# An antibody against a thioredoxin domain-containing protein from Hippea

A lysine on one helix of the target sat between two aspartates, one from each chain of the starting antibody. Beside it, a strand ran into a loop bearing a valine and a phenylalanine, then into another charged helix. The target was a thioredoxin domain-containing protein from Hippea, possibly a single domain of it, and the binder was an antibody Fv. All structures and binding changes described here were predicted by a model, and none was observed in an experiment.

Target sequence: MKELDSKEEFESFIQNKKPSIVVFSTHDCATCKPVKDKIASRFKDIDAANIYLDDVRELAGELSIFNVPVVCIYLEGKELYRFIRVFSLDKIEEKINRIMEFI

Starting antibody: VH: EVQLVESGGGLVQPGGSLRLSCAASGFTLSDYPIHWVRQAPGKGLEWVAYIYPLQGDTSYADSVKGRFTISADTSKNTAYLQMNSLRAEDTAVYYCARDNGLDFGTLDYWGQGTLVTVSS VL: DIQMTQSPSSLSASVGDRVTITCRASQSISNDLAWYQQKPGKAPKLLIYSASTLQSGVPSRFSGSRSGTDFTLTISSLQPEDFATYYCQQNYSDPLTFGQGTKVEIK

The two are predicted to dock like this:
């Protein structure tokens, strides 16, 4: 899974014309690593990245992310779906499949 | 501290309806997925449904899809299972359980259960 | 649906025995496996999640391990309070599914 180290890298990554997944985490988040690993394993054919919000604090405020992990699906710079803290990967897969049908 | 208390079980005829309640205390119900799991007499455990109010997600086992509806009233810190078109095979003790909030689908606190008997 | 097959269905053991219960998944489920203990007339109690992580307040004589799709619950020295039925449960994919259970009885 790609690691995004800045707001600029995040803004570039999400411009993809195919759905991309971003995991928002912090370095002290014990539950975030299992989530990253599960997403990487389940969605091997989808561009996915992690960003540590404790390294990019202004982005946390801009996105209104107050508790991690958060997983978002982006298409062409726009957040289409947001999944907060604890969630079924089947729900994420359902949304990805829906988007892929439309594009 | 964390408690879940089920209520609303009872005897009902096939084709009837029943609503189960799961009253939560010691935590904010809307912050966790809440699951219903049932156990037929002398049998194992069967997952029924979950709701995650914060996310707006629900899911159902195929055996109950279209007949059961899970919901929550966050102002009462209570989840519900509306059971319609009940069948003899729905006879079970119904537990509500809290997701541990760390690893989805891992159930760390369970209520005491409420018995539903569907008999003609 | 992912089927979980437990073995044995029952066993008899004495206090102090080492007890091993196995659970096999019908497909790869990563480490997405929990173990529950249930005593007669009571709700299940979570013992282990993520295959090997001990739930808070659970005695260290309980342990879990994984080899591929085979998962093992071990009780290193059986205590009187450990006579119960044990269930495995996968949380890899919906629907969440349980093993048939293993009843541990006193010999």
């Amino acid at each position: 899974m790609k690691e995004l180290d800045s707001k600029e890298e995040f803004e570039s990554f999400i411009q993809n014309k195919k759905p991309s997944i971003v995991v928002f985490s912090t370095h002290d988040c014990a539950t975030c690593k299992p989530v990253k690993d599960k997403i990487a394993s389940r969605f091997k054919d989808i561009d996915a990245a992690n960003i540590y919000l404790d390294d990019v604090r202004e982005l946390a405020g801009e996105l209104s992310i107050f508790n991690v992990p958060v997983v978002c699906i982006y298409l062409e710079g726009k957040e289409l779906y947001r999944f907060i803290r604890v969630f079924s990967l089947d729900k994420i897969e359902e949304k990805i499949n829906r988007i892929m049908e439309f594009i | 501290e964390v408690q879940l208390v089920e209520s609303g079980g009872g005897l009902v005829q096939p084709g009837g309806s029943l609503r189960l309640s799961c009253a939560a205390s010691g935590f904010t119900l809307s912050d966790y997925p809440i699951h219903w799991v049932r156990q037929a007499p002398g049998k194992g455990l069967e997952w029924v449904a979950y709701i995650y109010p914060l996310q707006g997600d629900t899911s159902y086992a195929d055996s109950v899809k279209g007949r059961f509806t899970i919901s929550a009233d966050t102002s009462k810190n209570t989840a519900y299972l509306q059971m319609n078109s009940l069948r003899a095979e729905d006879t079970a003790v119904y537990y509500c359980a809290r997701d541990n909030g760390l690893d989805f689908g891992t159930l760390d606190y369970w209520g005491q259960g409420t018995l539903v008997t569907v008999s003609s | 649906d992912i089927q979980m097959t437990q073995s044995p269905s029952s066993l008899s053991a004495s206090v102090g025995d080492r007890v091993t219960i196995t659970c096999r998944a019908s497909q790869s489920i990563s480490n997405d496996l929990a173990w529950y203990q249930q005593k007669p007339g009571k709700a299940p109690k979570l013992l282990i999640y993520s295959a090997s992580t001990l739930q808070s307040g659970v005695p260290s004589r309980f342990s879990g391990s994984r080899s591929g799709t085979d998962f093992t619950l071990t009780i290193s020295s059986l205590q009187p309070e450990d006579f119960a039925t044990y269930y495995c449960q996968q949380n890899y994919s919906d629907p969440l599914t349980f093993g048939q259970g293993t009843k541990v009885e006193i010999k």

Numbering runs sequentially along each chain. H: marks the antibody's heavy chain, L: its light chain, and residues without a prefix belong to the target.

## The central loop and its flanks

Trial 1 changed H:leucine 102 to tryptophan, H:aspartate 103 to serine and H:phenylalanine 104 to valine. The leucine had rested on Thr31, the aspartate had formed a salt bridge with Lys38, and the phenylalanine had covered Val86, Phe87 and Ser88. Predicted affinity fell sharply. The tryptophan spread along the helix from Thr31 to Lys38, and both it and the valine made backbone hydrogen bonds with Phe87. These gains probably could not repay the loss of the salt bridge and the aromatic ring.

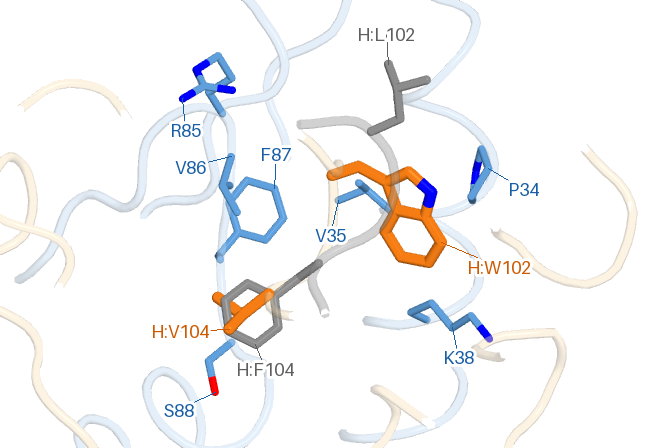
H:leucine 102 to tryptophan and H:phenylalanine 104 to valine near Lys38, Val86 and Phe87, with old side chains gray, new ones orange and target residues blue. Each close-up shows one of several predicted models, with close polar atoms joined by dashes; the text follows the consensus of the predictions, so the two can differ.

Trial 2 took H:aspartate 31 to glutamate, H:tyrosine 50 to asparagine and L:aspartate 94 to glutamate. H:Asp31 had paired with Arg85, H:Tyr50 had grazed Ser88 and Lys91, and L:Asp94 had hydrogen-bonded through its backbone to Asp90. The modelled interaction got weaker. L:Glu94 kept the old contacts, but H:Glu31 missed Arg85, and backbone bonds to Arg82 and Ile84 disappeared nearby. Keeping a charge did not preserve its salt bridge, perhaps because the longer side chain misplaced it.

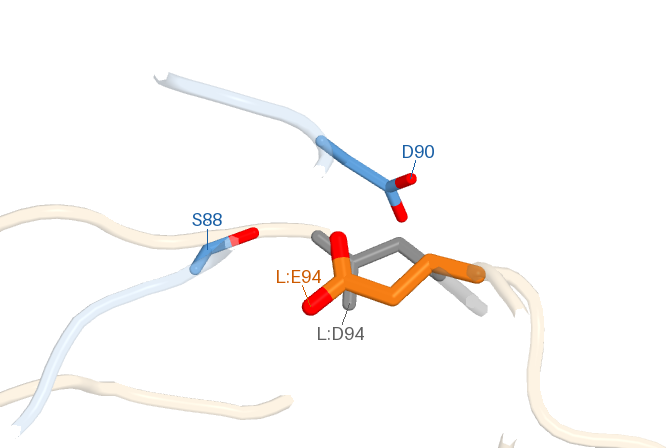
L:aspartate 94 to glutamate beside Ser88 and Asp90.

## The helices and the CDR3 loops

In trial 3, the mutations were L:tyrosine 92 to tryptophan, L:serine 93 to arginine and L:proline 95 to serine. The tyrosine's backbone had bonded to Arg42, the serine had bonded to Asp90, and the proline had no lasting contact. Predicted affinity rose, making this the best design so far. The tryptophan kept the backbone bond and lay against Arg42, while L:Arg93 formed salt bridges with Asp90 and Glu93. L:Asp94 also gained a hydrogen bond to Ser88. Pairing with the acidic patch plausibly outweighed the new arginine's closeness to the like-charged Arg42.

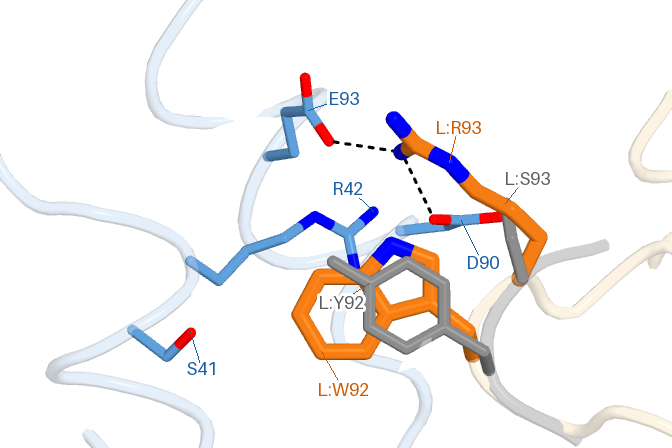
L:serine 93 to arginine and L:tyrosine 92 to tryptophan among Arg42, Asp90 and Glu93.

Trial 4 converted H:leucine 102 to aspartate, H:glycine 105 to arginine and L:asparagine 31 to aspartate. Only the leucine had held a steady contact, with Thr31. The set was predicted to boost binding and was carried forward. H:Arg105 hydrogen-bonded to the backbone of Phe87, and H:Phe104 shifted from Ser88 toward Val35. Since H:Asp102 only brushed the target and L:Asp31 stayed clear, the arginine was the likeliest contributor, although it was not tested alone.

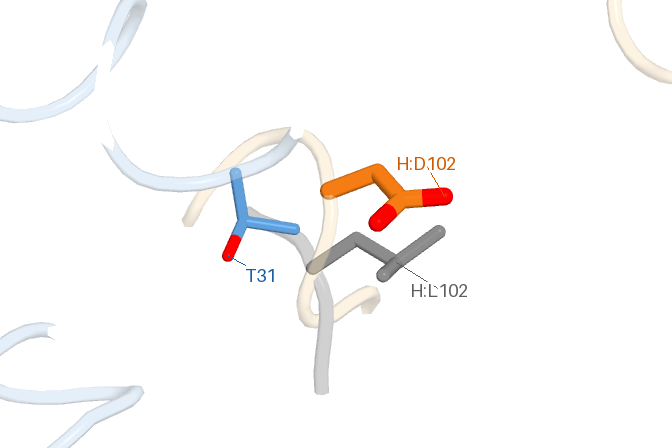
H:leucine 102 to aspartate next to Thr31.

## The strand edge and the surrounding rim

Trial 5 combined H:tyrosine 50 to arginine, H:tyrosine 52 to lysine, H:aspartate 57 to glycine and L:arginine 93 to methionine. H:Tyr50 had been peripheral, whereas H:Tyr52 had bonded to the backbone of Ile84 and Val86. H:Asp57 had touched Lys91, and L:Arg93 had bridged Asp90 and Glu93. By the model, the variant was far less likely to bind, and it could not be placed reliably. Adding positive charge near Lys91 while removing it from the acidic patch may have mismatched both surfaces.

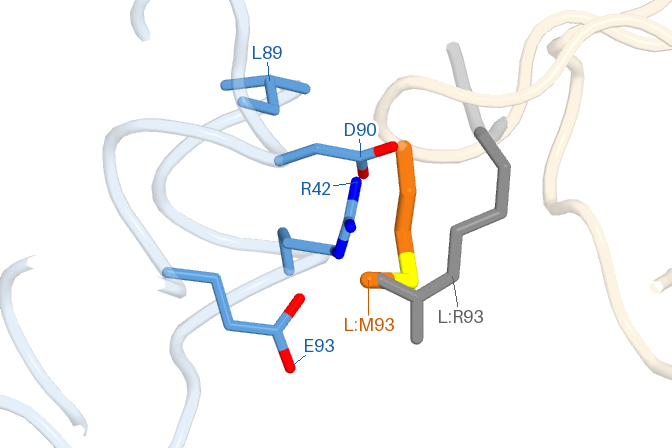
L:arginine 93 to methionine near Arg42, Asp90 and Glu93, overlaid on the earlier design's pose.

Trial 6 changed H:tyrosine 52 to proline, H:phenylalanine 104 to tyrosine, L:asparagine 91 to glutamate and L:tryptophan 92 to phenylalanine. The old residues had respectively met the Ile84 and Val86 backbone, nestled between Val35 and the central loop, skimmed Lys38 and leaned on Arg42. Predicted affinity dropped steeply, with no dependable binding geometry. Proline could not supply the tyrosine's hydrogen bonds, and an added hydroxyl at H:104 may have suited its nonpolar surroundings poorly.

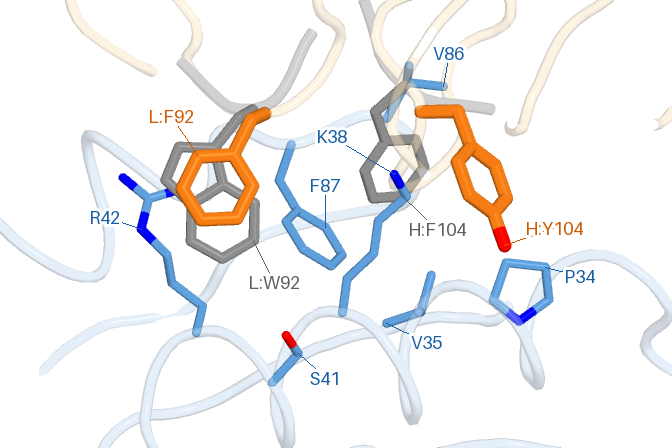
L:tryptophan 92 to phenylalanine and H:phenylalanine 104 to tyrosine near Val35, Arg42 and Phe87, overlaid on the earlier design's pose.

Trial 7 took H:aspartate 57 to leucine, H:arginine 105 to glycine and L:serine 95 to arginine. Their respective partners had been Lys91, the Phe87 backbone and, faintly, Asp90. The combination was predicted to be very harmful, and its placement was uncertain. Earlier designs had bound in the model with glycine at H:105, so that reversal alone seemed an insufficient explanation.

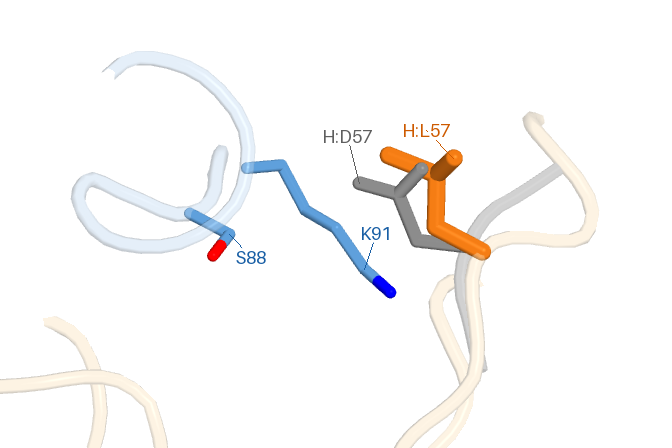
H:aspartate 57 to leucine near Ser88 and Lys91, overlaid on the earlier design's pose.

In trial 8, the mutations were H:proline 33 to leucine, H:tyrosine 52 to glycine and H:aspartate 99 to methionine. All had bordered Val86, the aspartate only lightly, and the tyrosine had also bonded to the Ile84 backbone. The modelled interaction became much weaker. Leucine and methionine reached Phe87, but glycine touched nothing steadily, and H:Gln55 lost its hold on Phe83 and Ile84. Extra hydrophobic contact apparently did not replace the grip on the strand edge.

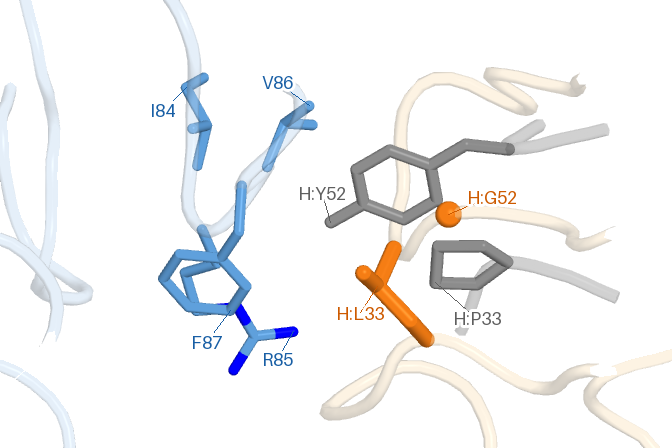
H:tyrosine 52 to glycine and H:proline 33 to leucine beside Ile84, Val86 and Phe87.

Trial 9 altered H:aspartate 31 to glutamine, H:glutamine 55 to glutamate and L:aspartate 94 to histidine. H:Asp31 had paired with Arg85, H:Gln55 had bonded to the Arg82 and Ile84 backbone, and L:Asp94 to Ser88 and Asp90. Predicted affinity fell heavily, and no trustworthy complex emerged. Glutamine cannot form a salt bridge, and glutamate cannot donate hydrogen bonds to backbone carbonyls, so either change might have contributed.

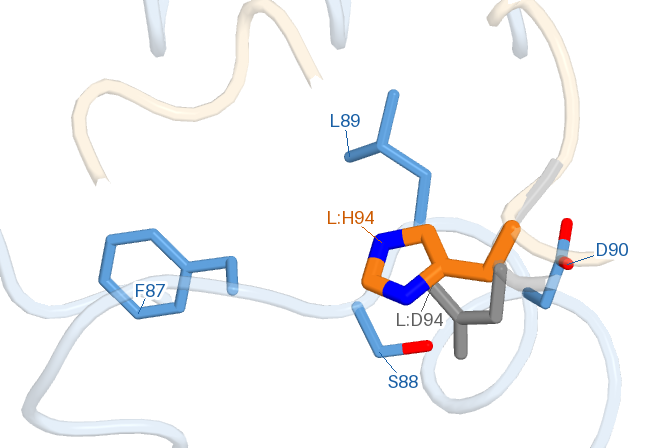
L:aspartate 94 to histidine beside Ser88 and Asp90.

Trial 10 brought H:tyrosine 50 to phenylalanine, H:aspartate 57 to glutamate and H:phenylalanine 104 to glutamine. The first two had lain by Lys91, and H:Phe104 against Val35 and the stretch from Arg85 to Phe87. This was predicted to diminish binding greatly, leaving the pose unresolved. The least conservative mutation, a polar amide in a largely hydrophobic spot, was the natural suspect.

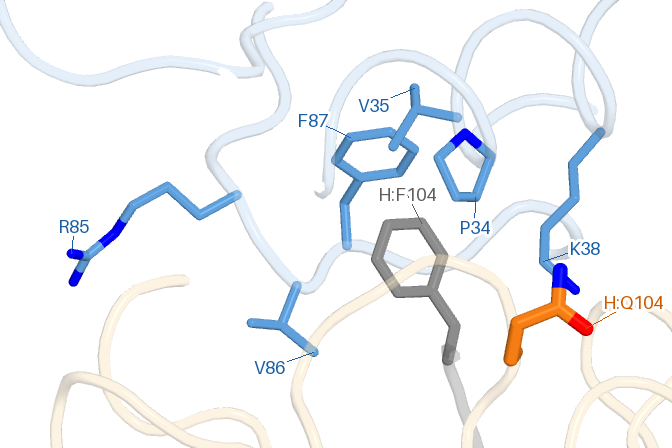
H:phenylalanine 104 to glutamine near Val35, Val86 and Phe87, overlaid on the earlier design's pose.

## The charged side chains of the site

Trial 11 changed H:tyrosine 50 to histidine, H:aspartate 103 to tyrosine, L:asparagine 91 to phenylalanine and L:arginine 93 to phenylalanine. H:Tyr50 and L:Asn91 had made only glancing contacts, while H:Asp103 had paired with Lys38 and L:Arg93 with Asp90 and Glu93. The modelled interaction weakened greatly. H:Tyr103 settled among Val35, Lys38, Phe87 and Leu89, and L:Phe93 against Arg42 and Asp90. Their salt bridges were gone, however, as were bonds to Ile84 and Lys91, suggesting that aromatic bulk was a poor trade for matched polar groups.

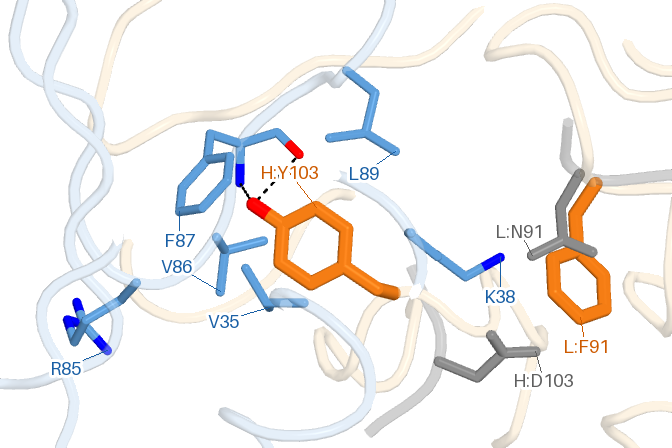
H:aspartate 103 to tyrosine and L:asparagine 91 to phenylalanine near Val35, Lys38 and Phe87.

Trial 12 took H:tyrosine 52 to tryptophan, H:glycine 101 to asparagine and L:arginine 93 to methionine. The tyrosine had held the strand edge, the glycine had grazed Thr31, and the arginine had engaged the acidic patch. The model rated binding much less likely and found no convincing arrangement. Methionine lacked the charge for Asp90 and Glu93, and tryptophan may have fitted the tyrosine's place badly.

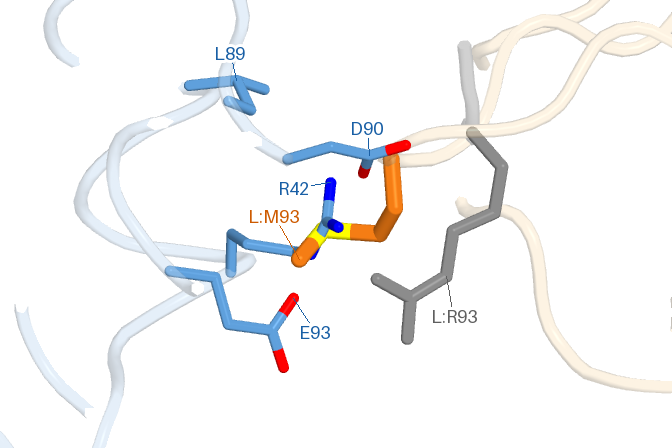
L:arginine 93 to methionine by Arg42, Leu89, Asp90 and Glu93, overlaid on the earlier design's pose.

Trial 13 combined H:aspartate 57 to glutamate, H:aspartate 99 to valine, L:tryptophan 92 to histidine and L:arginine 93 to glutamine. These had respectively touched Lys91, brushed Val86, covered Arg42 and bridged Asp90 and Glu93. Predicted affinity fell a long way. H:Glu57 still met Lys91, but histidine kept only the backbone bond to Arg42, and glutamine scarcely reached Asp90. H:Asp31 also lost its salt bridge with Arg85. The thinner light-chain contact probably explained part of the decline.

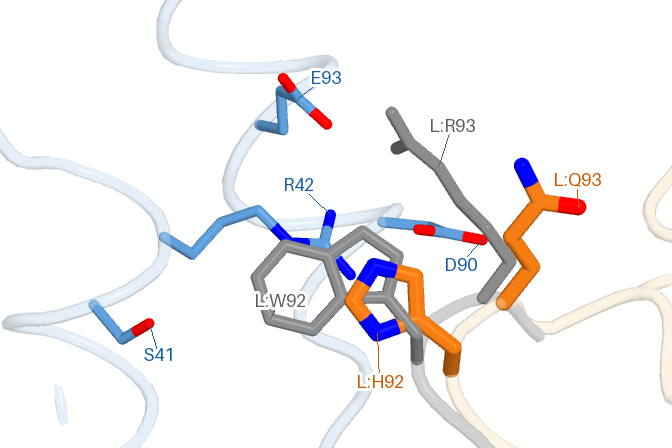
L:tryptophan 92 to histidine and L:arginine 93 to glutamine near Arg42, Asp90 and Glu93.

## The heavy-chain loops and the ends of the site

In trial 14, the mutations were H:tyrosine 32 to aspartate, H:proline 33 to valine, H:glycine 101 to serine and H:aspartate 102 to leucine. The tyrosine had no steady partner, the proline had rested on Val86, and the other two had skimmed Thr31. The set was predicted to be helpful and became the best design so far. Valine kept the Val86 contact, while the others touched the target lightly or not at all. H:Gln55 gained packing against Ile84, and H:Phe104 exchanged Val86 for Leu89. The mutated residues' own contacts did not explain the gain, which may have come from reseating their neighbours.

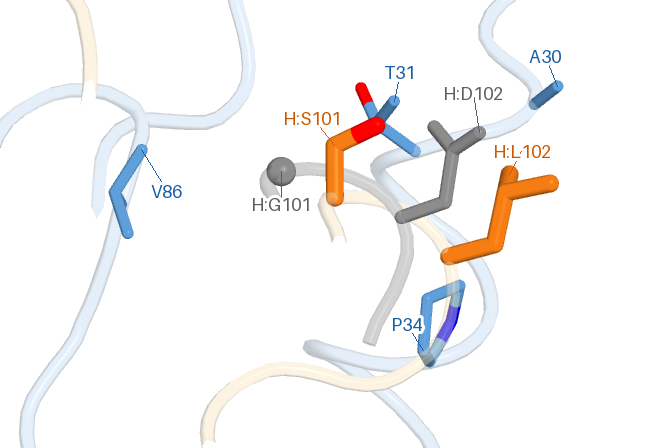
H:aspartate 102 to leucine and H:glycine 101 to serine near Ala30, Thr31 and Pro34.

Trial 15 changed H:leucine 54 to tryptophan, L:aspartate 94 to threonine and L:serine 95 to valine. The leucine had lain on Ile84, the aspartate had bonded to Ser88 and Asp90, and the serine had just reached Asp90. The modelled interaction got far weaker. Threonine removed the like-charge pairing and hydrogen-bonded to Asp90, but lost Ser88. Tryptophan lay on Arg85 instead of Ile84, and H:Tyr52, H:Gln55 and H:Thr58 all lost contacts, hinting that its bulk had displaced the loop.

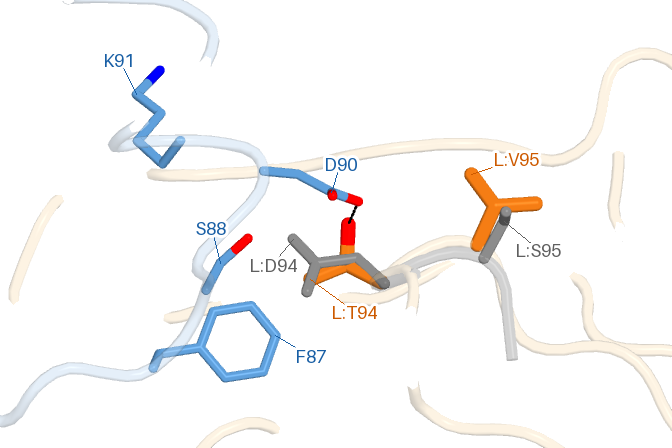
L:aspartate 94 to threonine and L:serine 95 to valine near Ser88, Asp90 and Lys91.

Trial 16 took H:glutamine 55 to asparagine, H:serine 101 to aspartate and H:aspartate 103 to serine. The glutamine had held Phe83 and Ile84, the serine had brushed Thr31 and Pro34, and the aspartate had paired with Lys38. Predicted affinity fell. Asparagine, one carbon shorter, made no steady contact, and H:Ser103 only grazed Lys38. Lost reach and lost charge were both plausible causes.

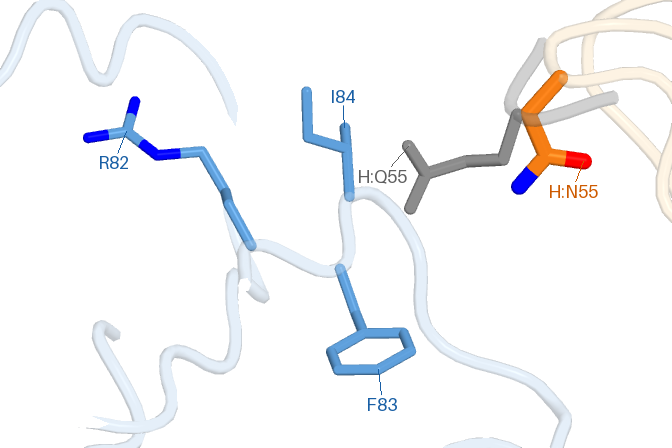
H:glutamine 55 to asparagine beside Arg82, Phe83 and Ile84.

## The whole interface

The best design overall came from trial 14 and built on trials 3 and 4. It differed from the start by H:Asp32, H:Val33, H:Ser101, H:Arg105, L:Asp31, L:Trp92, L:Arg93 and L:Ser95, with H:102 restored to leucine. Its predicted binding was far stronger than the starting antibody's, and its interface was modelled with confidence.

Final antibody: VH: EVQLVESGGGLVQPGGSLRLSCAASGFTLSDDVIHWVRQAPGKGLEWVAYIYPLQGDTSYADSVKGRFTISADTSKNTAYLQMNSLRAEDTAVYYCARDNSLDFRTLDYWGQGTLVTVSS VL: DIQMTQSPSSLSASVGDRVTITCRASQSISDDLAWYQQKPGKAPKLLIYSASTLQSGVPSRFSGSRSGTDFTLTISSLQPEDFATYYCQQNWRDSLTFGQGTKVEIK

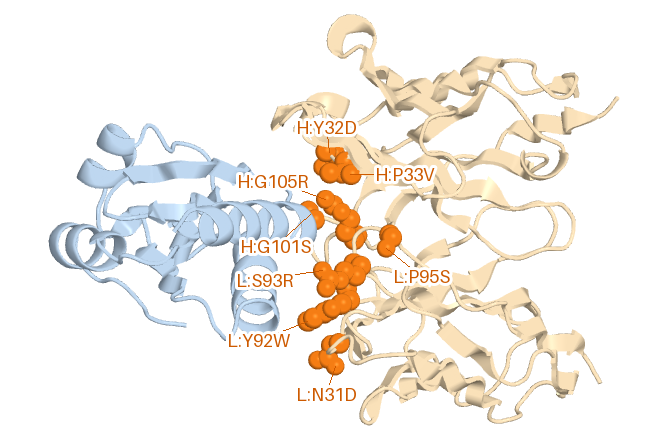
The final complex, with the target pale blue, the antibody pale orange and side chains that differ from the start as orange spheres.

Because mutations always came in groups, each position's role was inferred. The predictions favored a hydrophobic ring at H:104 among Val35, Phe87 and Leu89, with H:Arg105 bonding to the Phe87 backbone. Along the strand and loop, they favored H:Tyr52 and H:Gln55 as hydrogen-bond partners for the Ile84 backbone, supported by compact nonpolar side chains at H:33 and H:54.

Around this centre, the predictions favored matched charges: H:Asp31 for Arg85, H:Asp103 and L:Asp32 for Lys38, and L:Arg93 for Asp90 and Glu93. A broad ring at L:92 suited Arg42, and L:Asp94 reached Ser88 despite the nearby like charge. They disfavored combinations that replaced H:Tyr52 or H:Phe104, changed the length of a well-placed polar side chain, or gave up salt bridges for bulk.